Scientist: The target is a plasmid stabilization system protein from Roseomonas, or possibly one domain of it: MRRELFVPRAALELEQAAVRLAADRPQAAEAFLAAALTAARRLATNPGLGSSRAYVPQRYHFWPLVRFNYLLVYDATREPIQILRVVHTARDLPRLLSDLKS

The starting design is a minibinder of 93 residues: DEETFTPEQKKRAIRFMLSRLETHLRALEDYYEENGDDDDDDDDDDDDDDDRFLNKILFLKAMIRVMQRMLNDDNLSDPDFETFERRAAAVLA

Here is the predicted structure of the unmutated complex.
Amino acid sequence: MRRELFVPRAALELEQAAVRLAADRPQAAEAFLAAALTAARRLATNPGLGSSRAYVPQRYHFWPLVRFNYLLVYDATREPIQILRVVHTARDLPRLLSDLKS
Amino acid sequence: DEETFTPEQKKRAIRFMLSRLETHLRALEDYYEENGDDDDDDDDDDDDDDDRFLNKILFLKAMIRVMQRMLNDDNLSDPDFETFERRAAAVLA
Repeated sequence: MRRELFVPRAALELEQAAVRLAADRPQAAEAFLAAALTAARRLATNPGLGSSRAYVPQRYHFWPLVRFNYLLVYDATREPIQILRVVHTARDLPRLLSDLKS
Repeated sequence: DEETFTPEQKKRAIRFMLSRLETHLRALEDYYEENGDDDDDDDDDDDDDDDRFLNKILFLKAMIRVMQRMLNDDNLSDPDFETFERRAAAVLA
């Protein structure tokens, strides 16, 4: 699986999320990895597809992996895009992403 | 706080990580055999990259061996599981 769009932190978070999903349902983990890769490629072609949030600068976009309760957070202004984080939707996102506020 | 896996959850996670590590190892070994056999790397100052591939292969083999033993260990401690989970995730990332 090609991960070149994911910065090192996001690649690690992606793998850790997959392990958590596999602890409950191994087939969900494989589907999650495939979905994240497909989404990253789609966003690289169309960076504006994700949504923005008020608690980070507008250049950062969010793409939900809805079936898995994870978000991709990416810099939509980079060419190619950079996926900066892979985070669970239940986390306190403004606090977790506070390093992006600058 | 989000991390107490049951023994069955640990085994499922270990099997998942093993499957992915073994696939990764096979891909690295296939690349190394194809390029190591026919590779004329005298023309390039990137010889350190080949040593890094071999070191990754050896490290992966050691990790797989340890995790196979973990899968058969009914008394696997939470700290040991978490340590190898982190190491596997870093290798696969």

Where do the two meet?

Colleague: Mainly along the target's helical surface from Ala11 to Leu33, with Arg3 on a nearby loop. Alanines, leucines and Val19 offer nonpolar surface among charged residues such as Glu15, Arg20 and Asp24. The binder faces it with its first and third helices and both ends of its chain. Every structure and binding effect here is computed, with model-built interfaces scored in place of measurements.

Scientist: Let's compare each mutant with the best design so far, the reference. The binder's Ala13, in the first helix, rests against the target's Ala23. What does Ala13 to Leu do?

Colleague: It is predicted to bind far worse, and the mutant has no reliable placement on the target. Two alanines in contact suggest a close approach between the helices, which probably leaves no room for leucine.

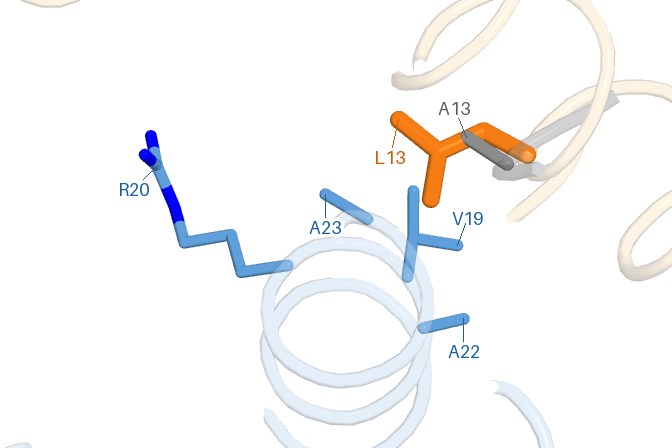
Ala13 to Leu near the target's Val19, Arg20, Ala22 and Ala23, with the old side chain gray, the new one orange and target residues blue. In every panel, a dashed line is a polar contact in that particular model; the text follows the consensus of the predictions, so the two can differ.

Scientist: The binder's Lys56 is in the second helix and makes no lasting contact with the target. What about Lys56 to Gln?

Colleague: That mutant is predicted to bind better, so it becomes the reference. Gln56 stays clear of the target too, and the contacts don't explain the gain. Removing a positive charge might affect the binder's own fold, but that is a guess.

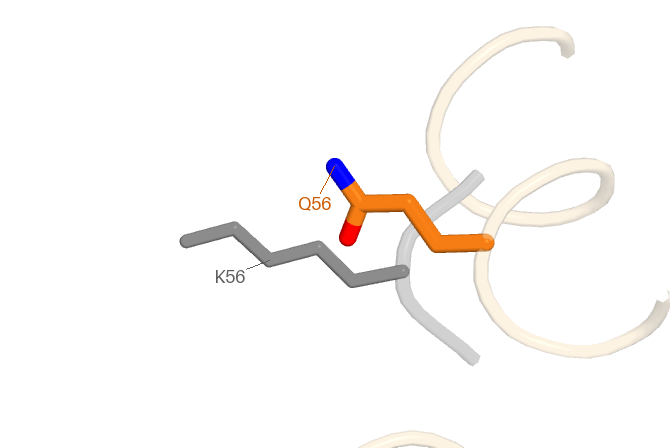
Lys56 to Gln, with no target residue near enough to draw.

Scientist: In the first helix, the binder's Arg20 forms a salt bridge with the target's Glu15 and lies against its Leu33. How does Arg20 to His fare?

Colleague: Predicted binding is far worse, and the model cannot settle on a trustworthy complex. Histidine is shorter and mostly uncharged at neutral pH. It probably cannot replace either arginine's charged tip or its long stem, which suit a site with an acid near a leucine.

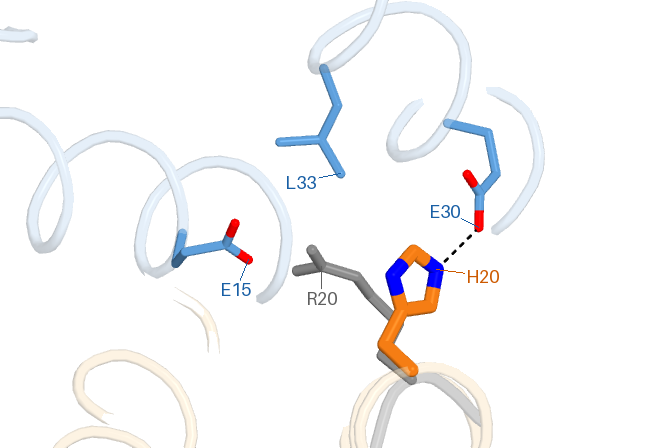
Arg20 to His in the binder, with the target's Glu15, Glu30 and Leu33.

Scientist: Glu3, in the binder's opening loop, pairs with the target's Arg20 in the starting design but has no regular partner in the current reference. And Glu3 to Trp?

Colleague: The prediction is for worse binding. Trp3 finds no regular partner either, so the contacts offer no clear cause. Losing a negative charge in the general vicinity of the target's Arg20 could contribute.

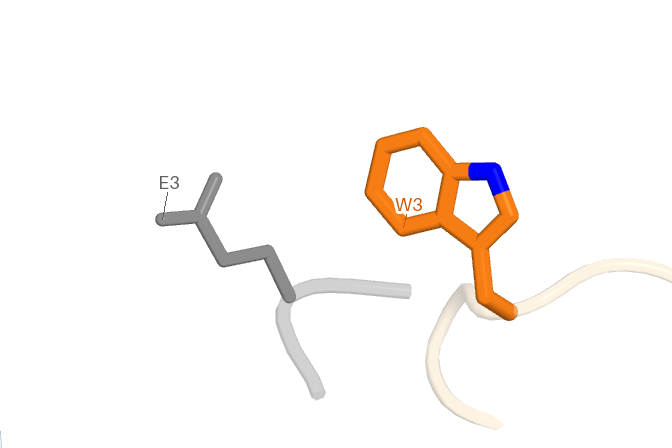
Glu3 to Trp, with the old binder superimposed on the new pose and no target residue in drawing range.

Scientist: The binder's Glu85, in the third helix, sits against the target's Val19. What happens with Glu85 to Asp?

Colleague: This one is predicted to bind far worse. Asp85 only grazes Val19. The charge is unchanged, so length is the likely issue: glutamate's extra methylene can cover a nonpolar neighbour. Aspartate is also less favorable in a helix.

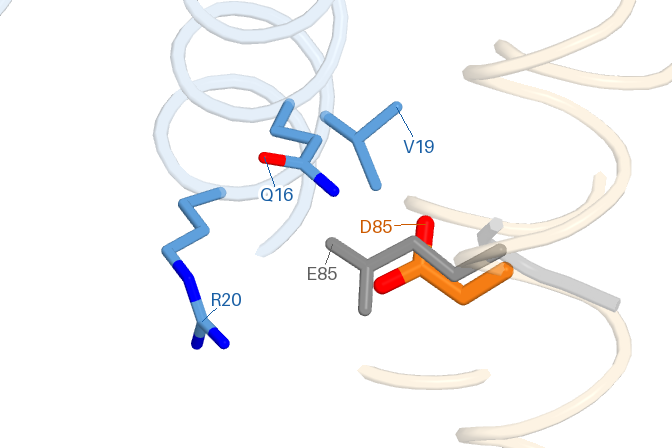
Glu85 to Asp beside the target's Gln16, Val19 and Arg20.

Scientist: Leu28 belongs to the binder's first helix and doesn't consistently touch the target. What comes of Leu28 to Val?

Colleague: Worse binding is predicted. Val28 is also off the interface, so no target contact accounts for it. Valine is smaller and suits helices less well, and it may support the binder's fold less effectively.

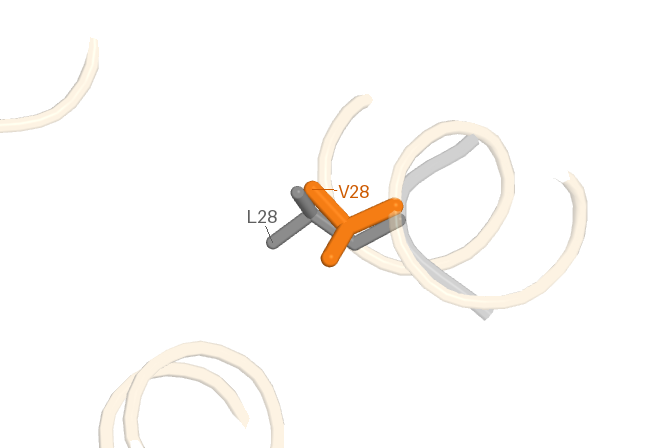
Leu28 to Val, with no target residue close enough to show.

Scientist: The binder's chain ends at Ala93, which touches the target's Ala11 in the reference. How about Ala93 to Phe?

Colleague: The mutant is predicted to bind far worse. Phe93 still meets Ala11, and the binder's Ala89 gains contact with the target's Glu15. That shift suggests the ring makes this end of the binder sit differently, perhaps because space is tight.

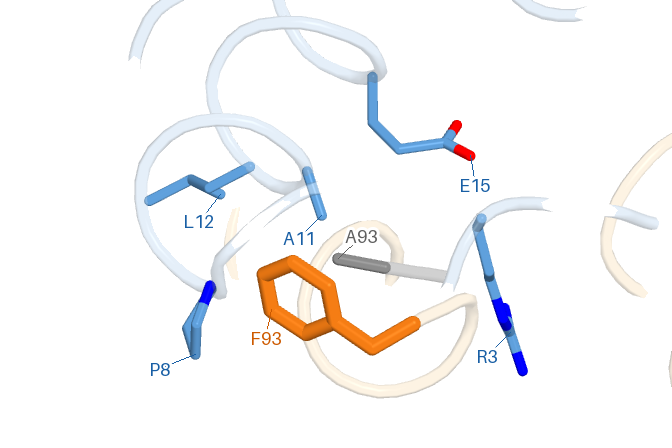
Ala93 to Phe among the target's Arg3, Pro8, Ala11, Leu12 and Glu15.

Scientist: The binder's Ala89, in the third helix, just brushes the target's Leu12, Glu15 and Gln16. What does Ala89 to Val give?

Colleague: Better predicted binding, and this mutant takes over as the reference, with Gln56 retained. Val89 now nestles against those same residues. Its two extra methyl groups likely fill a gap, meeting Leu12 and the nonpolar stems of Glu15 and Gln16.

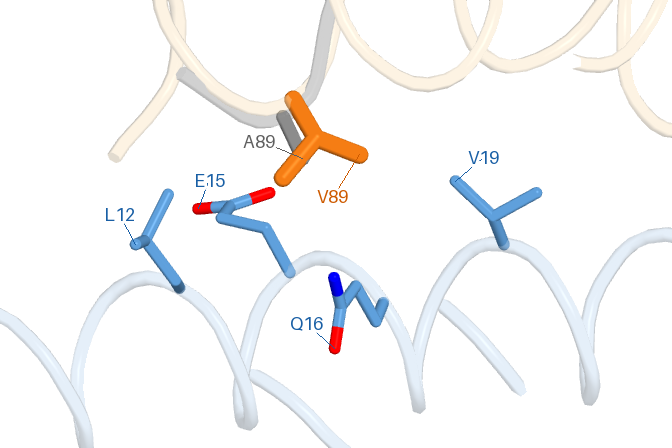
Ala89 to Val facing the target's Leu12, Glu15, Gln16 and Val19.

Scientist: In the opening loop, the binder's Phe5 lies against the target's Arg20 and Ala23. What about Phe5 to Tyr?

Colleague: It is predicted to bind about the same, so the reference keeps Phe5. Tyr5 touches the same residues. The shared ring presumably provides the contact, and the added hydroxyl seems to make little difference.

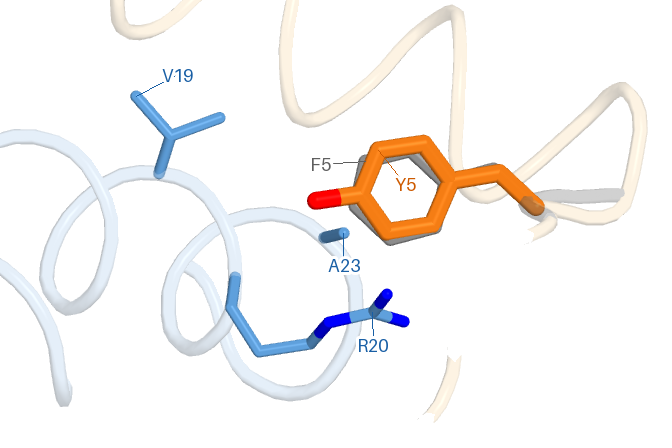
Phe5 to Tyr next to the target's Val19, Arg20 and Ala23.

Scientist: Back at the binder's Ala13, against the target's Ala23, what is the effect of Ala13 to Gly?

Colleague: Binding is predicted to be far worse. Gly13 makes only glancing contact with the target's Val19 and Ala23, and the binder's Arg20 loses its contact with Leu33. Glycine removes the methyl group and tends to loosen a helix. Taken with the leucine result, this suggests a space that fits a methyl group and little more.

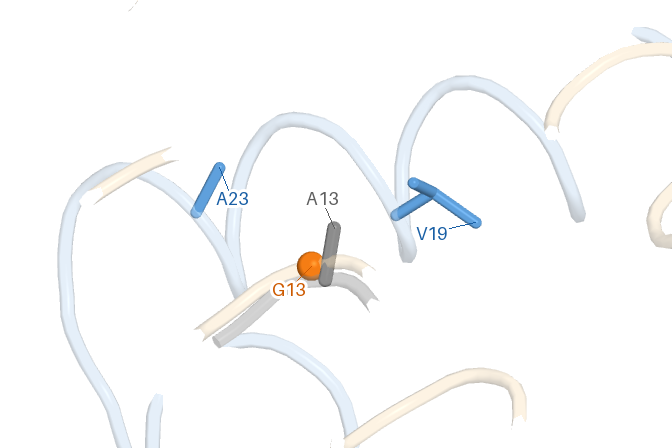
Ala13 to Gly opposite the target's Val19 and Ala23.

Scientist: The binder's Gln68, in the second helix, has no persistent target contact. And Gln68 to Lys?

Colleague: Predicted binding is essentially unchanged, and the swap isn't carried forward. Lys68 doesn't engage the target either. Both side chains are long, polar and comfortable in helices, which may be all this position needs.

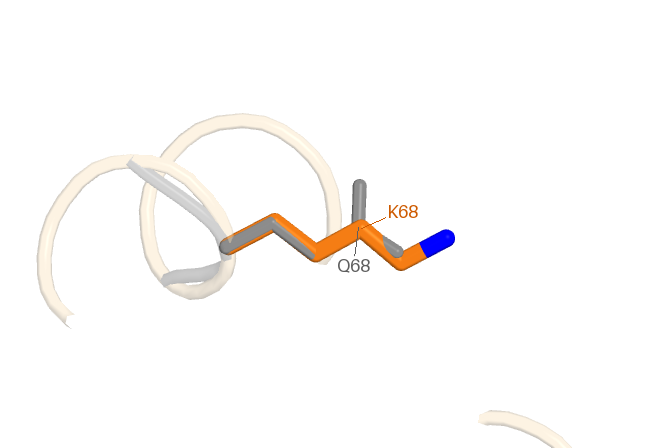
Gln68 to Lys, with no target residue nearby to draw.

Scientist: In the current reference, the binder's Ala93 touches the target's Ala11 and Leu12 and makes a backbone hydrogen bond to its Arg3. How does Ala93 to Val do?

Colleague: It is predicted to bind far worse. Val93 keeps the contacts with Ala11 and Leu12, but the hydrogen bond is gone. Even modest extra bulk may push the end of the chain out of position.

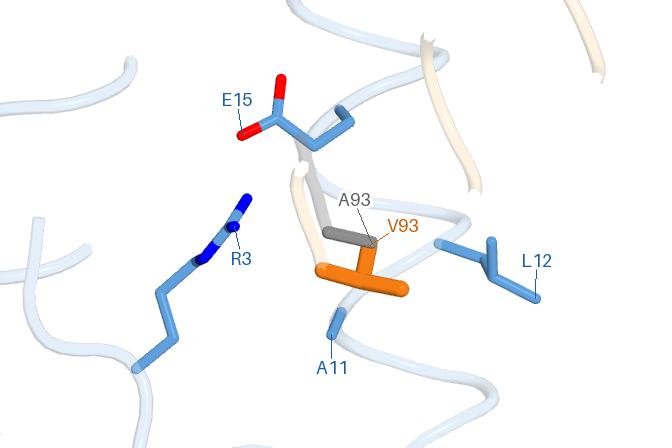
Ala93 to Val with the target's Arg3, Ala11, Leu12 and Glu15.

Scientist: From that same Ala93, with the same partners, what about Ala93 to Trp?

Colleague: Again the prediction is far worse binding. Trp93 lies against the target's Pro8 and Ala11, giving up Leu12 and the bond to Arg3, while the binder's Val89 loses touch with Gln16. Phenylalanine, valine and tryptophan differ in shape but are all larger than alanine, so crowding is the simplest common explanation.

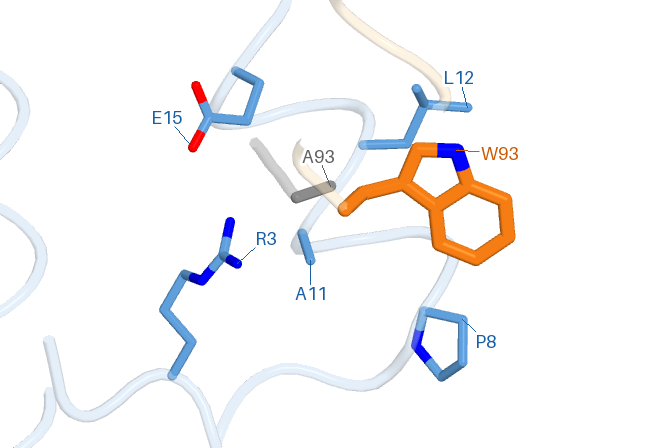
Ala93 to Trp alongside the target's Arg3, Pro8, Ala11, Leu12 and Glu15.

Scientist: Asp43 sits in the binder's long acidic loop, without a regular partner on the target. What does Asp43 to Ala change?

Colleague: The mutant is predicted to bind about as well as the reference, which stays as it is. Ala43 has no partner either. Losing one charge among so many aspartates probably matters little.

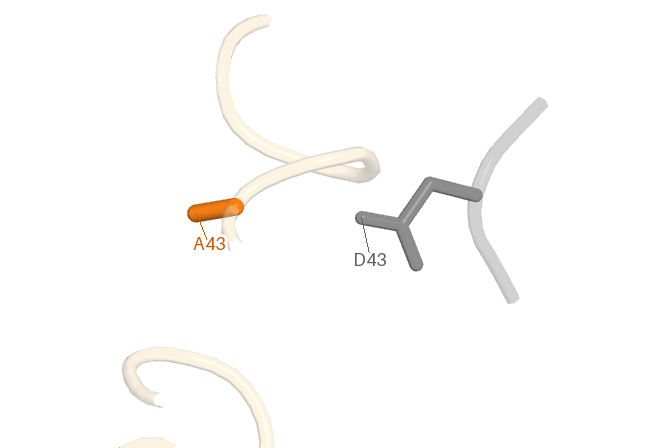
Asp43 to Ala, with the old binder overlaid on the new pose and no target residue close enough to appear.

Scientist: The binder's Phe16, in the first helix, contacts the target's Ala18, Val19, Ala22 and Ala29. What happens with Phe16 to Leu?

Colleague: Far worse binding is predicted, with no dependable docked arrangement. Those small target side chains form a nonpolar patch that a broad, flat ring can cover. Leucine is hydrophobic too, but probably lacks the reach and shape.

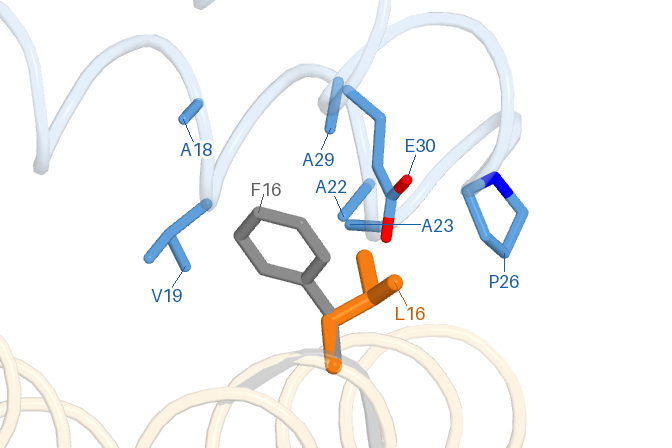
Phe16 to Leu, with the mutant laid onto the earlier design's pose, near the target's Ala18, Val19, Ala22, Ala23, Pro26, Ala29 and Glu30.

Scientist: The binder's Val89 sits against the target's Leu12, Glu15 and Gln16. How does Val89 to Tyr fare?

Colleague: It is predicted to bind far worse. Tyr89 keeps those neighbours and extends to the target's Val19, but the binder's Glu85 loses its own contact with Val19. The ring seems to overfill a gap that alanine underfills and valine fits.

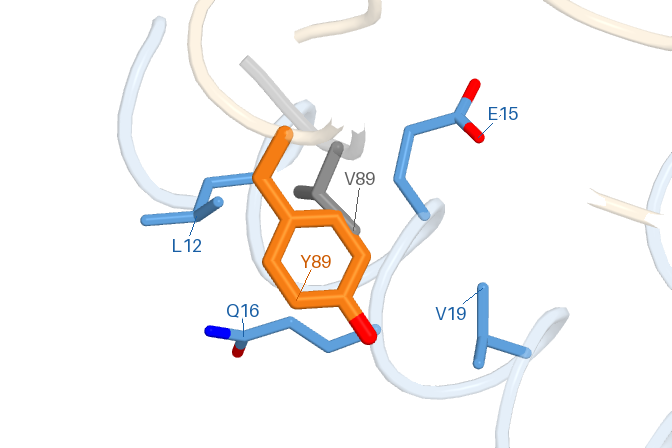
Val89 to Tyr against the target's Leu12, Glu15, Gln16 and Val19.

Scientist: Which design comes out best overall?

Colleague: The one carrying Lys56 to Gln and Ala89 to Val. It is predicted to bind far better than the start, and its interface is modelled with confidence. Its sequence is: DEETFTPEQKKRAIRFMLSRLETHLRALEDYYEENGDDDDDDDDDDDDDDDRFLNQILFLKAMIRVMQRMLNDDNLSDPDFETFERRAVAVLA

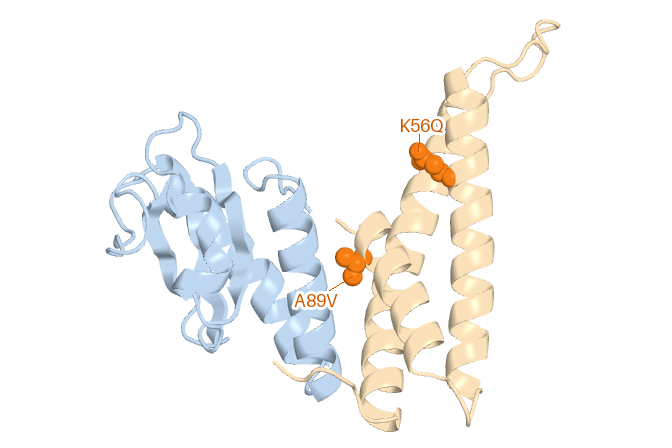
The whole final complex, with the target pale blue, the binder pale orange and the changed side chains, Gln56 and Val89, as orange spheres.

Scientist: So what does this target want from a binder?

Colleague: The predictions favor side chains closely matched in size to its nonpolar surface. On the binder's first helix, that means alanine at 13 against the target's Ala23, phenylalanine at 16 over the patch around Val19 and Ala22, and arginine at 20 reaching Glu15 and Leu33. At position 5, either phenylalanine or tyrosine serves. The binder's Gln9, Arg12, Met17 and Leu92 also contact the target, though no swap tests them.

At the binder's other end, the predictions favor glutamate at 85 against the target's Val19, valine at 89 against Leu12, Glu15 and Gln16, and alanine at 93 beside Ala11, Leu12 and Arg3. Away from the interface, they prefer Gln56, Leu28 and Glu3 to the alternatives tried, for reasons the contacts leave open. They argue against extra bulk at 13 or 93, a large ring at 89, glycine at 13, and shorter side chains at 16, 20 or 85.